The target was a bacterial cupin type-2 domain-containing protein: MSDYTIKRLEDVEDVLGDYPGEMRMMTSDLGAEQVAFTYRRMPQHTGGKGSYGHRHKEQEEIYFVASGRLQFKLGDDIVELERGAALRVPPETWRSVWNDEPKDAELIIVSKRVEGGSREDAEYLENFWPE

The starting binder was a nanobody (VHH): EVQLLESGGGEVQPGGSLRLSCAASGFTISDSVMSWYRQAPGKQREWVSTIRISGTTSYAESVKGRFTISRDNAKNTLYLQMSSLRAEDTAVYYCAKRLDFIIDFFTDPDELYYWGQGTLVTVKP

The predicted pose of the binder on its target:
Amino acid sequence: MSDYTIKRLEDVEDVLGDYPGEMRMMTSDLGAEQVAFTYRRMPQHTGGKGSYGHRHKEQEEIYFVASGRLQFKLGDDIVELERGAALRVPPETWRSVWNDEPKDAELIIVSKRVEGGSREDAEYLENFWPE
Amino acid sequence: EVQLLESGGGEVQPGGSLRLSCAASGFTISDSVMSWYRQAPGKQREWVSTIRISGTTSYAESVKGRFTISRDNAKNTLYLQMSSLRAEDTAVYYCAKRLDFIIDFFTDPDELYYWGQGTLVTVKP
Repeated sequence: MSDYTIKRLEDVEDVLGDYPGEMRMMTSDLGAEQVAFTYRRMPQHTGGKGSYGHRHKEQEEIYFVASGRLQFKLGDDIVELERGAALRVPPETWRSVWNDEPKDAELIIVSKRVEGGSREDAEYLENFWPE
Repeated sequence: EVQLLESGGGEVQPGGSLRLSCAASGFTISDSVMSWYRQAPGKQREWVSTIRISGTTSYAESVKGRFTISRDNAKNTLYLQMSSLRAEDTAVYYCAKRLDFIIDFFTDPDELYYWGQGTLVTVKP
């Protein structure tokens, strides 16, 4: 007996609406219970710079750069990662991501699925990454 | 208070057509990203179609060419015109209004929406 689910990106909603790029949160469409999975395509000058960063109480996250090059602010550090890089972020680390490159970047985000939802698990910090 | 009331579901023969309606109150439908989702018995909820504030539409591959999302701003109502219906289209269909902010850190779209109660569409074998 095989109990599995296959979903393709084009069959998962892009939740960004009119904001540039796309974000497709595949977790519920897959019926995933323990792990969350999100695809993000980020055009130039999209992300959290000039806005807020966030952290979690319980939600560990792994970021994988599938295409392009992205800047990550991790606490006070700024690192630049390109295709093939994986970044583990513990729940308590303040983080934000930004694409400063003309080429679109593609990002995979894998995280622990937390009871009560990630919205209640999240904390936000305004001006975490100033312009 | 945001409220979404779906209607128009029912039984239909294969190849038939239905139009679903979602009457919205508590907000202006043209100022929101609106979506249709569906859930078949024993299956995960799945995305069907979205209409953006700009009016741009998108569709899941399984319904492209058969379903059309639209809105009537004067009636504050969202529609899903379904045609060439198949047995696999049998599901409870939900109207959904997206929250008004950008969501860089959420992992589950269920947290992003106000949901209607749903309307059942049954395509007979």

Residues were numbered sequentially along each chain, not by an antibody scheme. All structures were computed, and every outcome was a prediction from a modeled interface score, not a measurement.

The site had two main parts. A largely acidic target loop, from Asp11 to Asp18, lay against the binder's framework and CDRs, with target Glu13 hydrogen bonded to binder Ser35, Tyr37, Thr50 and Tyr113. The binder's long CDR3 also spread over a second surface, which included target strand residues Met25, Arg40, Tyr52, His54 and Tyr124 and helical residues Thr27, Ser28, Ser118 and Arg119. Each mutant of the binder was built on the best design so far and compared with it.

Phe105→Leu, in CDR3, left predicted affinity about the same. The phenylalanine had rested against target Tyr52, His54 and Tyr124, whereas leucine kept His54 and reached Ala122. A smaller hydrophobic side chain seemed adequate on this aromatic patch, but it offered no advantage, and Phe105 stayed.

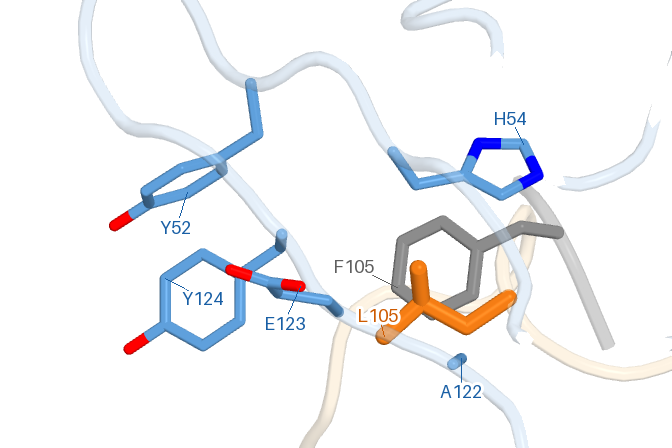
Phe105→Leu beside target Tyr52, His54, Ala122 and Tyr124, with the old side chain gray, the new one orange and target residues blue. Each close-up shows one of several predicted models, with close polar atoms joined by dashes; the text follows the consensus of the predictions, so the two can differ.

Phe105→Tyr ranked about level with the starting design. Tyrosine preserved the ring's contacts with target Tyr52, His54 and Tyr124, and its backbone formed a hydrogen bond to target Ser118. The added hydroxyl had no evident partner, which may explain why it mattered so little. The mutation was not kept.

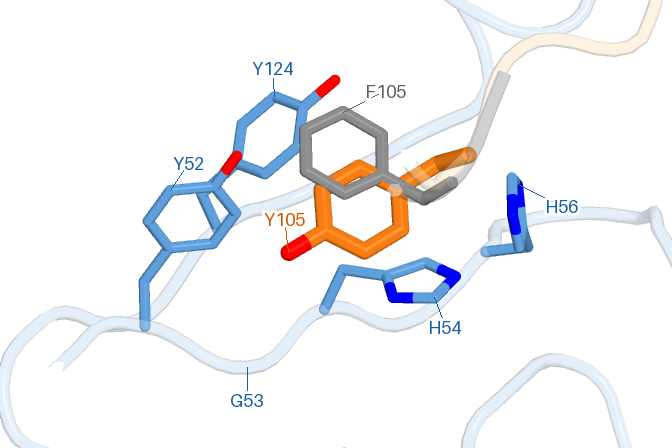
Phe105→Tyr among target Tyr52, His54, His56 and Tyr124.

Arg98→Trp, near the base of CDR3, was predicted to destabilize the complex greatly. Arginine had lain against target Val15 and hydrogen bonded to its backbone. The mutant could not be placed reliably on the target, so its contacts were unknown. A rigid indole was plausibly a poor substitute for a flexible, positive side chain beside an acidic loop.

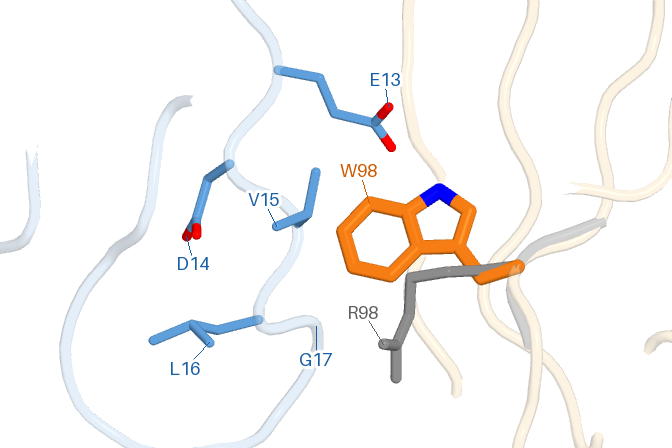
Arg98→Trp laid onto the earlier design's pose, beside target Glu13 through Gly17.

Arg98→Tyr brought a large predicted loss. Again no trustworthy binding arrangement emerged. Tyrosine is smaller than tryptophan and can donate a hydrogen bond, yet it apparently could not stand in for arginine at target Val15. Binder Arg98 was retained.

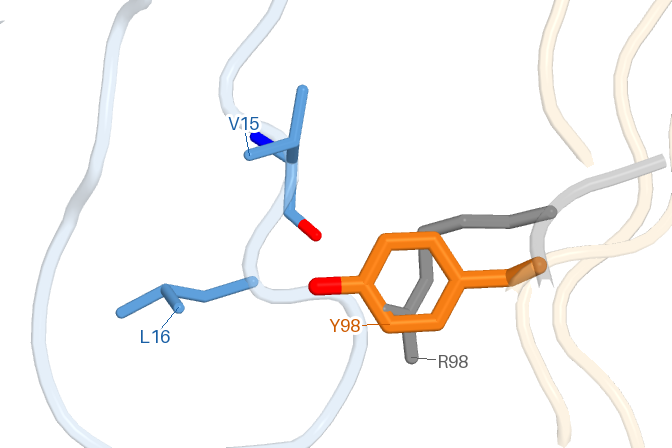
Arg98→Tyr next to target Val15 and Leu16.

The mutant combining Ser35→His in CDR1, Arg52→Lys in CDR2 and Ile103→Tyr in CDR3 ranked far lower. Histidine still hydrogen bonded to target Glu13 and now pressed against it. Lysine held on to target Gly17 but lacked arginine's salt bridge to target Asp14. Tyrosine met target Tyr52 and Tyr124, where isoleucine had only grazed Met23 and Met25. Binder Ser54 also lost its hydrogen bond to target Asp18. A disturbed fit along the acidic loop may have outweighed the new packing, though no single mutation could be blamed.

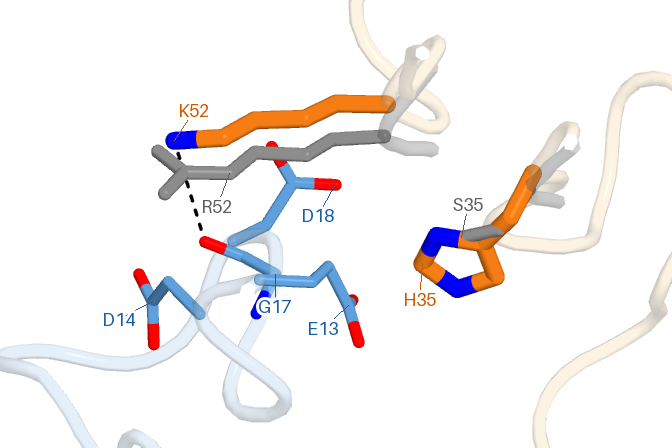
Arg52→Lys and Ser35→His along target Glu13, Asp14, Gly17 and Asp18.

With Arg98→Met, Phe101→Glu and Glu111→Gln together in CDR3, predicted affinity decreased sharply. Beforehand, Arg98 had held target Val15, Phe101 had leaned on target Arg119, and Glu111 had hydrogen bonded to the backbone of target Ser118 and Arg119. The mutant's placement was too uncertain to show what replaced these contacts. Removing Arg98 was a likely contributor, given the single mutants there, but the other two mutations were not separated from it.

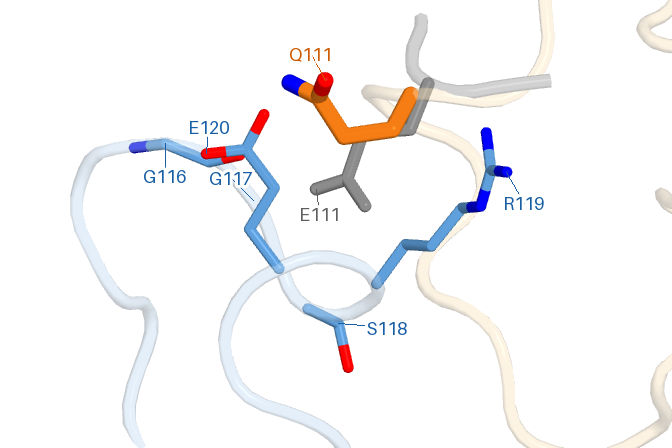
Glu111→Gln beside the target stretch from Gly116 to Glu120.

Ile102→Pro, in CDR3, was predicted to stabilize the complex. The isoleucine backbone had hydrogen bonded to target Tyr52, and proline instead packed against that residue. Neighboring binder Ile103 gained contact with target Leu16, while binder Ile53 lost a backbone hydrogen bond to target Asp18. Proline restricts the backbone and often sits well on aromatic rings, so it may have both shaped the loop and improved its fit. This mutant became the best design so far.

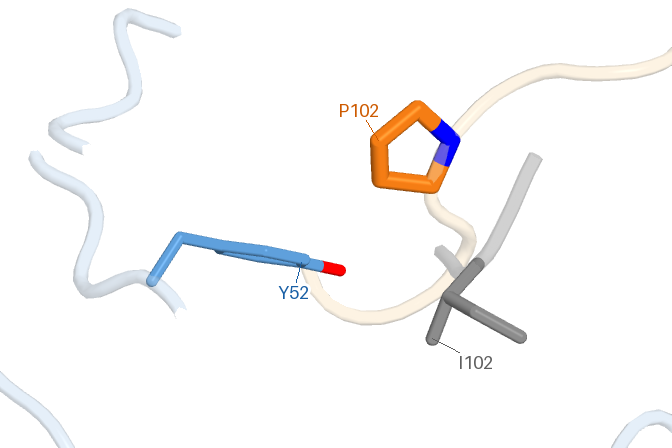
Ile102→Pro at target Tyr52, with the old binder laid onto the new pose.

Thr50→Tyr, in CDR2, was far inferior by the score. Threonine had been one of the hydrogen bond donors around target Glu13. Tyrosine lay against target Glu13 and Asp14 without making that bond. Its hydroxyl sits much farther from the backbone, so it probably overshot the carboxylate and left a bulky ring where a short polar group had fitted.

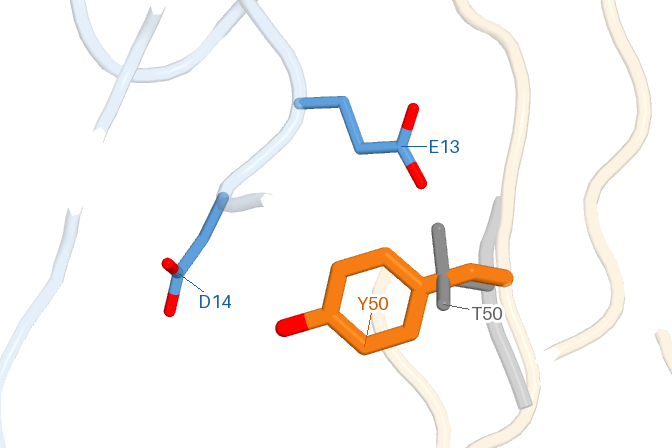
Thr50→Tyr against target Glu13 and Asp14.

Ser35→His in CDR1, with Phe101→Glu and Asp110→Ser in CDR3, produced a large predicted loss. Glu101 turned a packing contact with target Arg119 into a salt bridge, and Ser110 gave up only a faint contact with target Ser28. His35 bonded to and pressed on target Glu13, while binder Thr50 lost its own bond to that residue. Both mutants containing His35 had fared badly, which suggested crowding around Glu13, although the histidine was never tested alone.

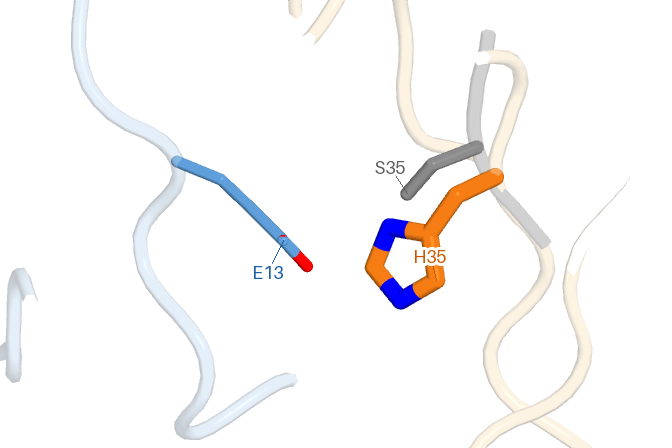
Ser35→His at target Glu13.

Ile103→Phe made no appreciable difference to predicted affinity. In the Pro102 design, isoleucine nestled against target Val15, Leu16 and Met23, whereas phenylalanine merely brushed target Tyr52. Elsewhere, binder Ile53 regained its backbone bond to target Asp18, and binder Phe105 lost one to target Ser118. The contacts did not clearly explain why leaving the hydrophobic patch cost so little. Ile103 stayed.

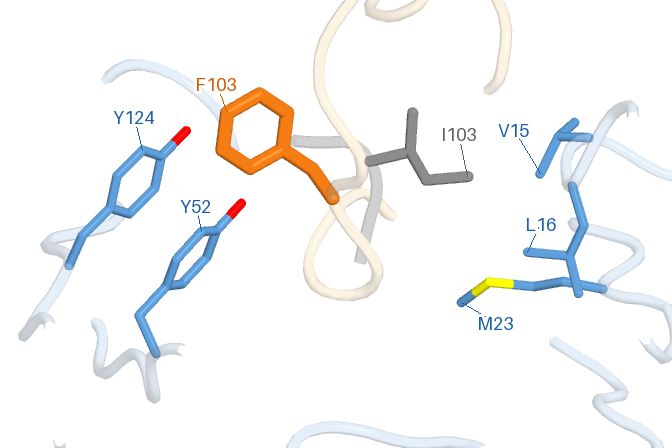
Ile103→Phe with target Val15, Leu16, Met23, Tyr52 and Tyr124.

Arg98→His ranked far below the best design so far. In that design, arginine formed a salt bridge with target Glu13 in addition to its packing and hydrogen bond at target Val15. Histidine managed only a hydrogen bond to Glu13, and binder Phe101, Phe105 and Phe106 each lost a contact farther along CDR3. Being shorter and mostly neutral, histidine probably could not span both target residues. Every replacement tried here was consistent with a need for arginine's combined reach and charge.

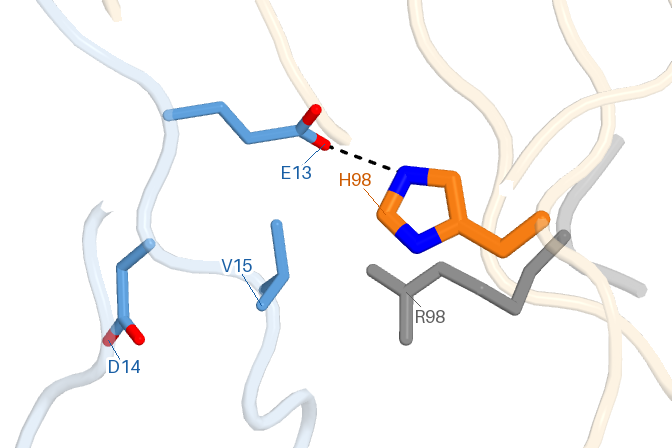
Arg98→His near target Glu13, Asp14 and Val15.

With Phe101→Val, predicted affinity increased. The phenyl ring had rested on target Arg119, which valine scarcely reached, and the backbone of binder Glu111 gained a hydrogen bond to that arginine. The smaller side chain may have given Arg119 room to settle against another part of CDR3, so that less direct contact allowed a better overall fit. Val101 was carried forward with Pro102.

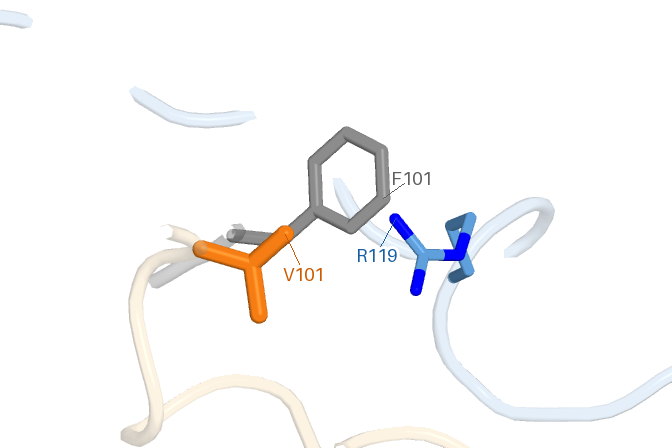
Phe101→Val beside target Arg119.

The CDR3 mutations Ile103→Arg, Asp104→Tyr and Leu112→Trp were together predicted to destabilize the complex severely. Ile103 and Leu112 had between them covered target Val15, Leu16, Met23 and Met25, while Asp104 had engaged target Arg40 and Tyr52. In the mutant the binder shifted, leaving Tyr104 on target Tyr19, Arg103 just within reach of it, and Trp112 on target Gly116. Even framework contacts with target Lys7, Asp11 and Val12 disappeared. The three larger side chains probably did not fit the original arrangement, but their individual effects were unresolved.

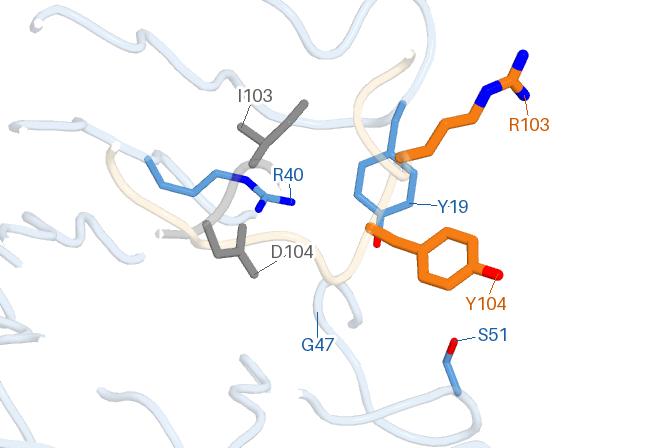
Asp104→Tyr and Ile103→Arg near target Tyr19 and Arg40, with the old binder laid onto the new pose.

Ile103→Pro was neither superior nor inferior by the score. Proline kept contact with target Met23 but not with Val15 or Leu16. Binder Asp104 lost its salt bridge to target Arg40, and binder Ala60 picked up target Asp11. As with phenylalanine, position 103 appeared tolerant of another nonpolar residue, and the salt bridge looked dispensable. The mutation was not adopted.

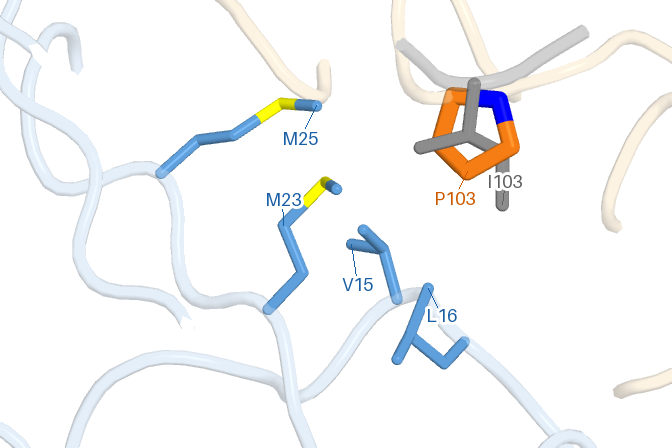
Ile103→Pro facing target Val15, Leu16, Met23 and Met25.

For Thr107→Tyr, Asp108→Phe and Glu111→Thr, all in CDR3, predicted affinity fell steeply. The original residues had supplied a run of polar links: the Thr107 backbone to target Thr27, Asp108 to target Ser28 and Arg113, and Glu111 to target Ser118 and Arg119. The mutant sat differently, with Phe108 on target Met25 and the other two making only glancing contacts with the surrounding hydrophobic patch. That packing apparently could not replace the hydrogen bonds and the Arg113 salt bridge, though the loss could be assigned only to the set.

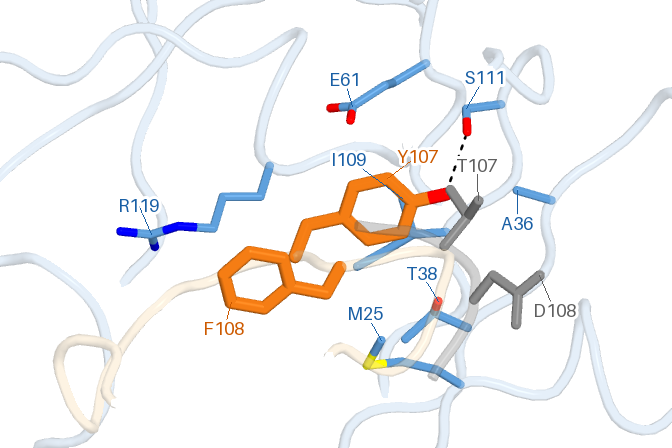
Thr107→Tyr and Asp108→Phe near target Met25, Ala36, Thr38 and Arg119, with the old binder laid onto the new pose.

Tyr59→Asn in CDR2, with Asp104→Asn and Asp110→Tyr in CDR3, gave a predicted gain. Position 59 hardly touched target Glu10 before or after, but the backbones of nearby binder Glu61 and Ser62 gained hydrogen bonds to target Glu10 and Asp11. Asn104 gave up the salt bridge to target Arg40, kept its hold on Tyr52 and bonded through its backbone to His54. Tyr110 lay against target Ser28, which aspartate had only skimmed. Removing two negative charges might also have suited this acidic target. No mutation could be credited alone, and all three were kept.

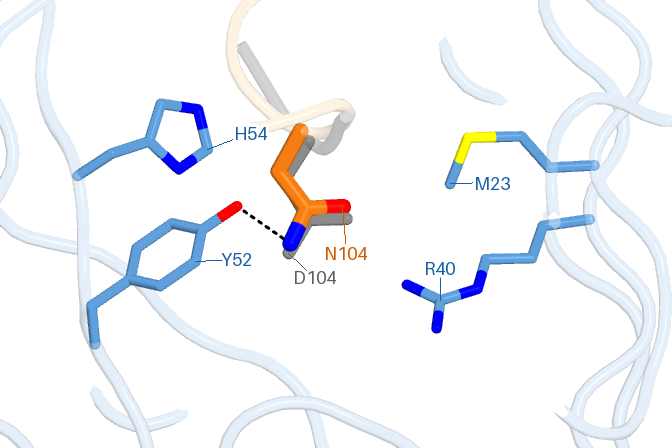
Asp104→Asn among target Met23, Arg40, Tyr52 and His54.

The best design overall carried Tyr59→Asn, Phe101→Val, Ile102→Pro, Asp104→Asn and Asp110→Tyr. It ranked far higher than the start, and its interface was modeled with confidence.

Its sequence was: EVQLLESGGGEVQPGGSLRLSCAASGFTISDSVMSWYRQAPGKQREWVSTIRISGTTSNAESVKGRFTISRDNAKNTLYLQMSSLRAEDTAVYYCAKRLDVPINFFTDPYELYYWGQGTLVTVKP

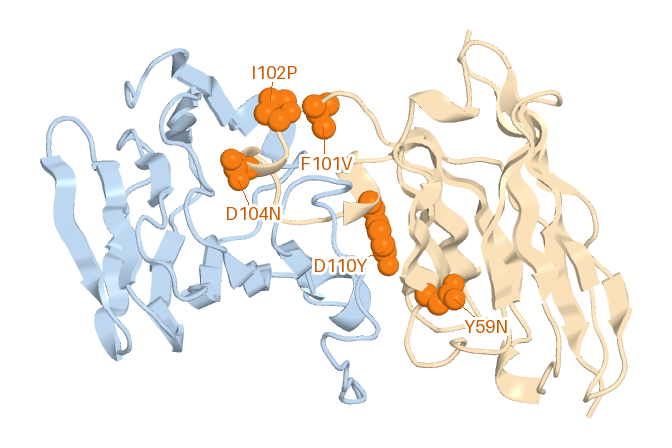
The final complex, with the target pale blue, the binder pale orange and side chains that differ from the start as orange spheres.

At the target's acidic loop, the predictions favored a binder that surrounded Glu13 with hydrogen bond donors: short ones at Ser35 and Thr50, tyrosines at 37 and 113, and the long, charged Arg98, which also held target Val15. Binder Trp47 and Arg52 flanked this group. Along CDR3 they favored a small valine at 101, proline at 102 against target Tyr52, and an aromatic residue or leucine at 105. The best design also retained hydrophobic Phe106, Pro109 and Leu112 over target Met25, along with the polar links from Thr107, Asp108 and Glu111. Binder position 103 accepted several nonpolar shapes, while Asn59, Asn104 and Tyr110 were favored as a group.

The predictions argued most directly against replacing binder Arg98 or placing a bulky ring at 50. Less certainly, since the evidence came from combined mutations, they disfavored histidine at 35, enlarging 103, 104 and 112 together, and trading the polar residues at 107 and 108 for aromatic ones.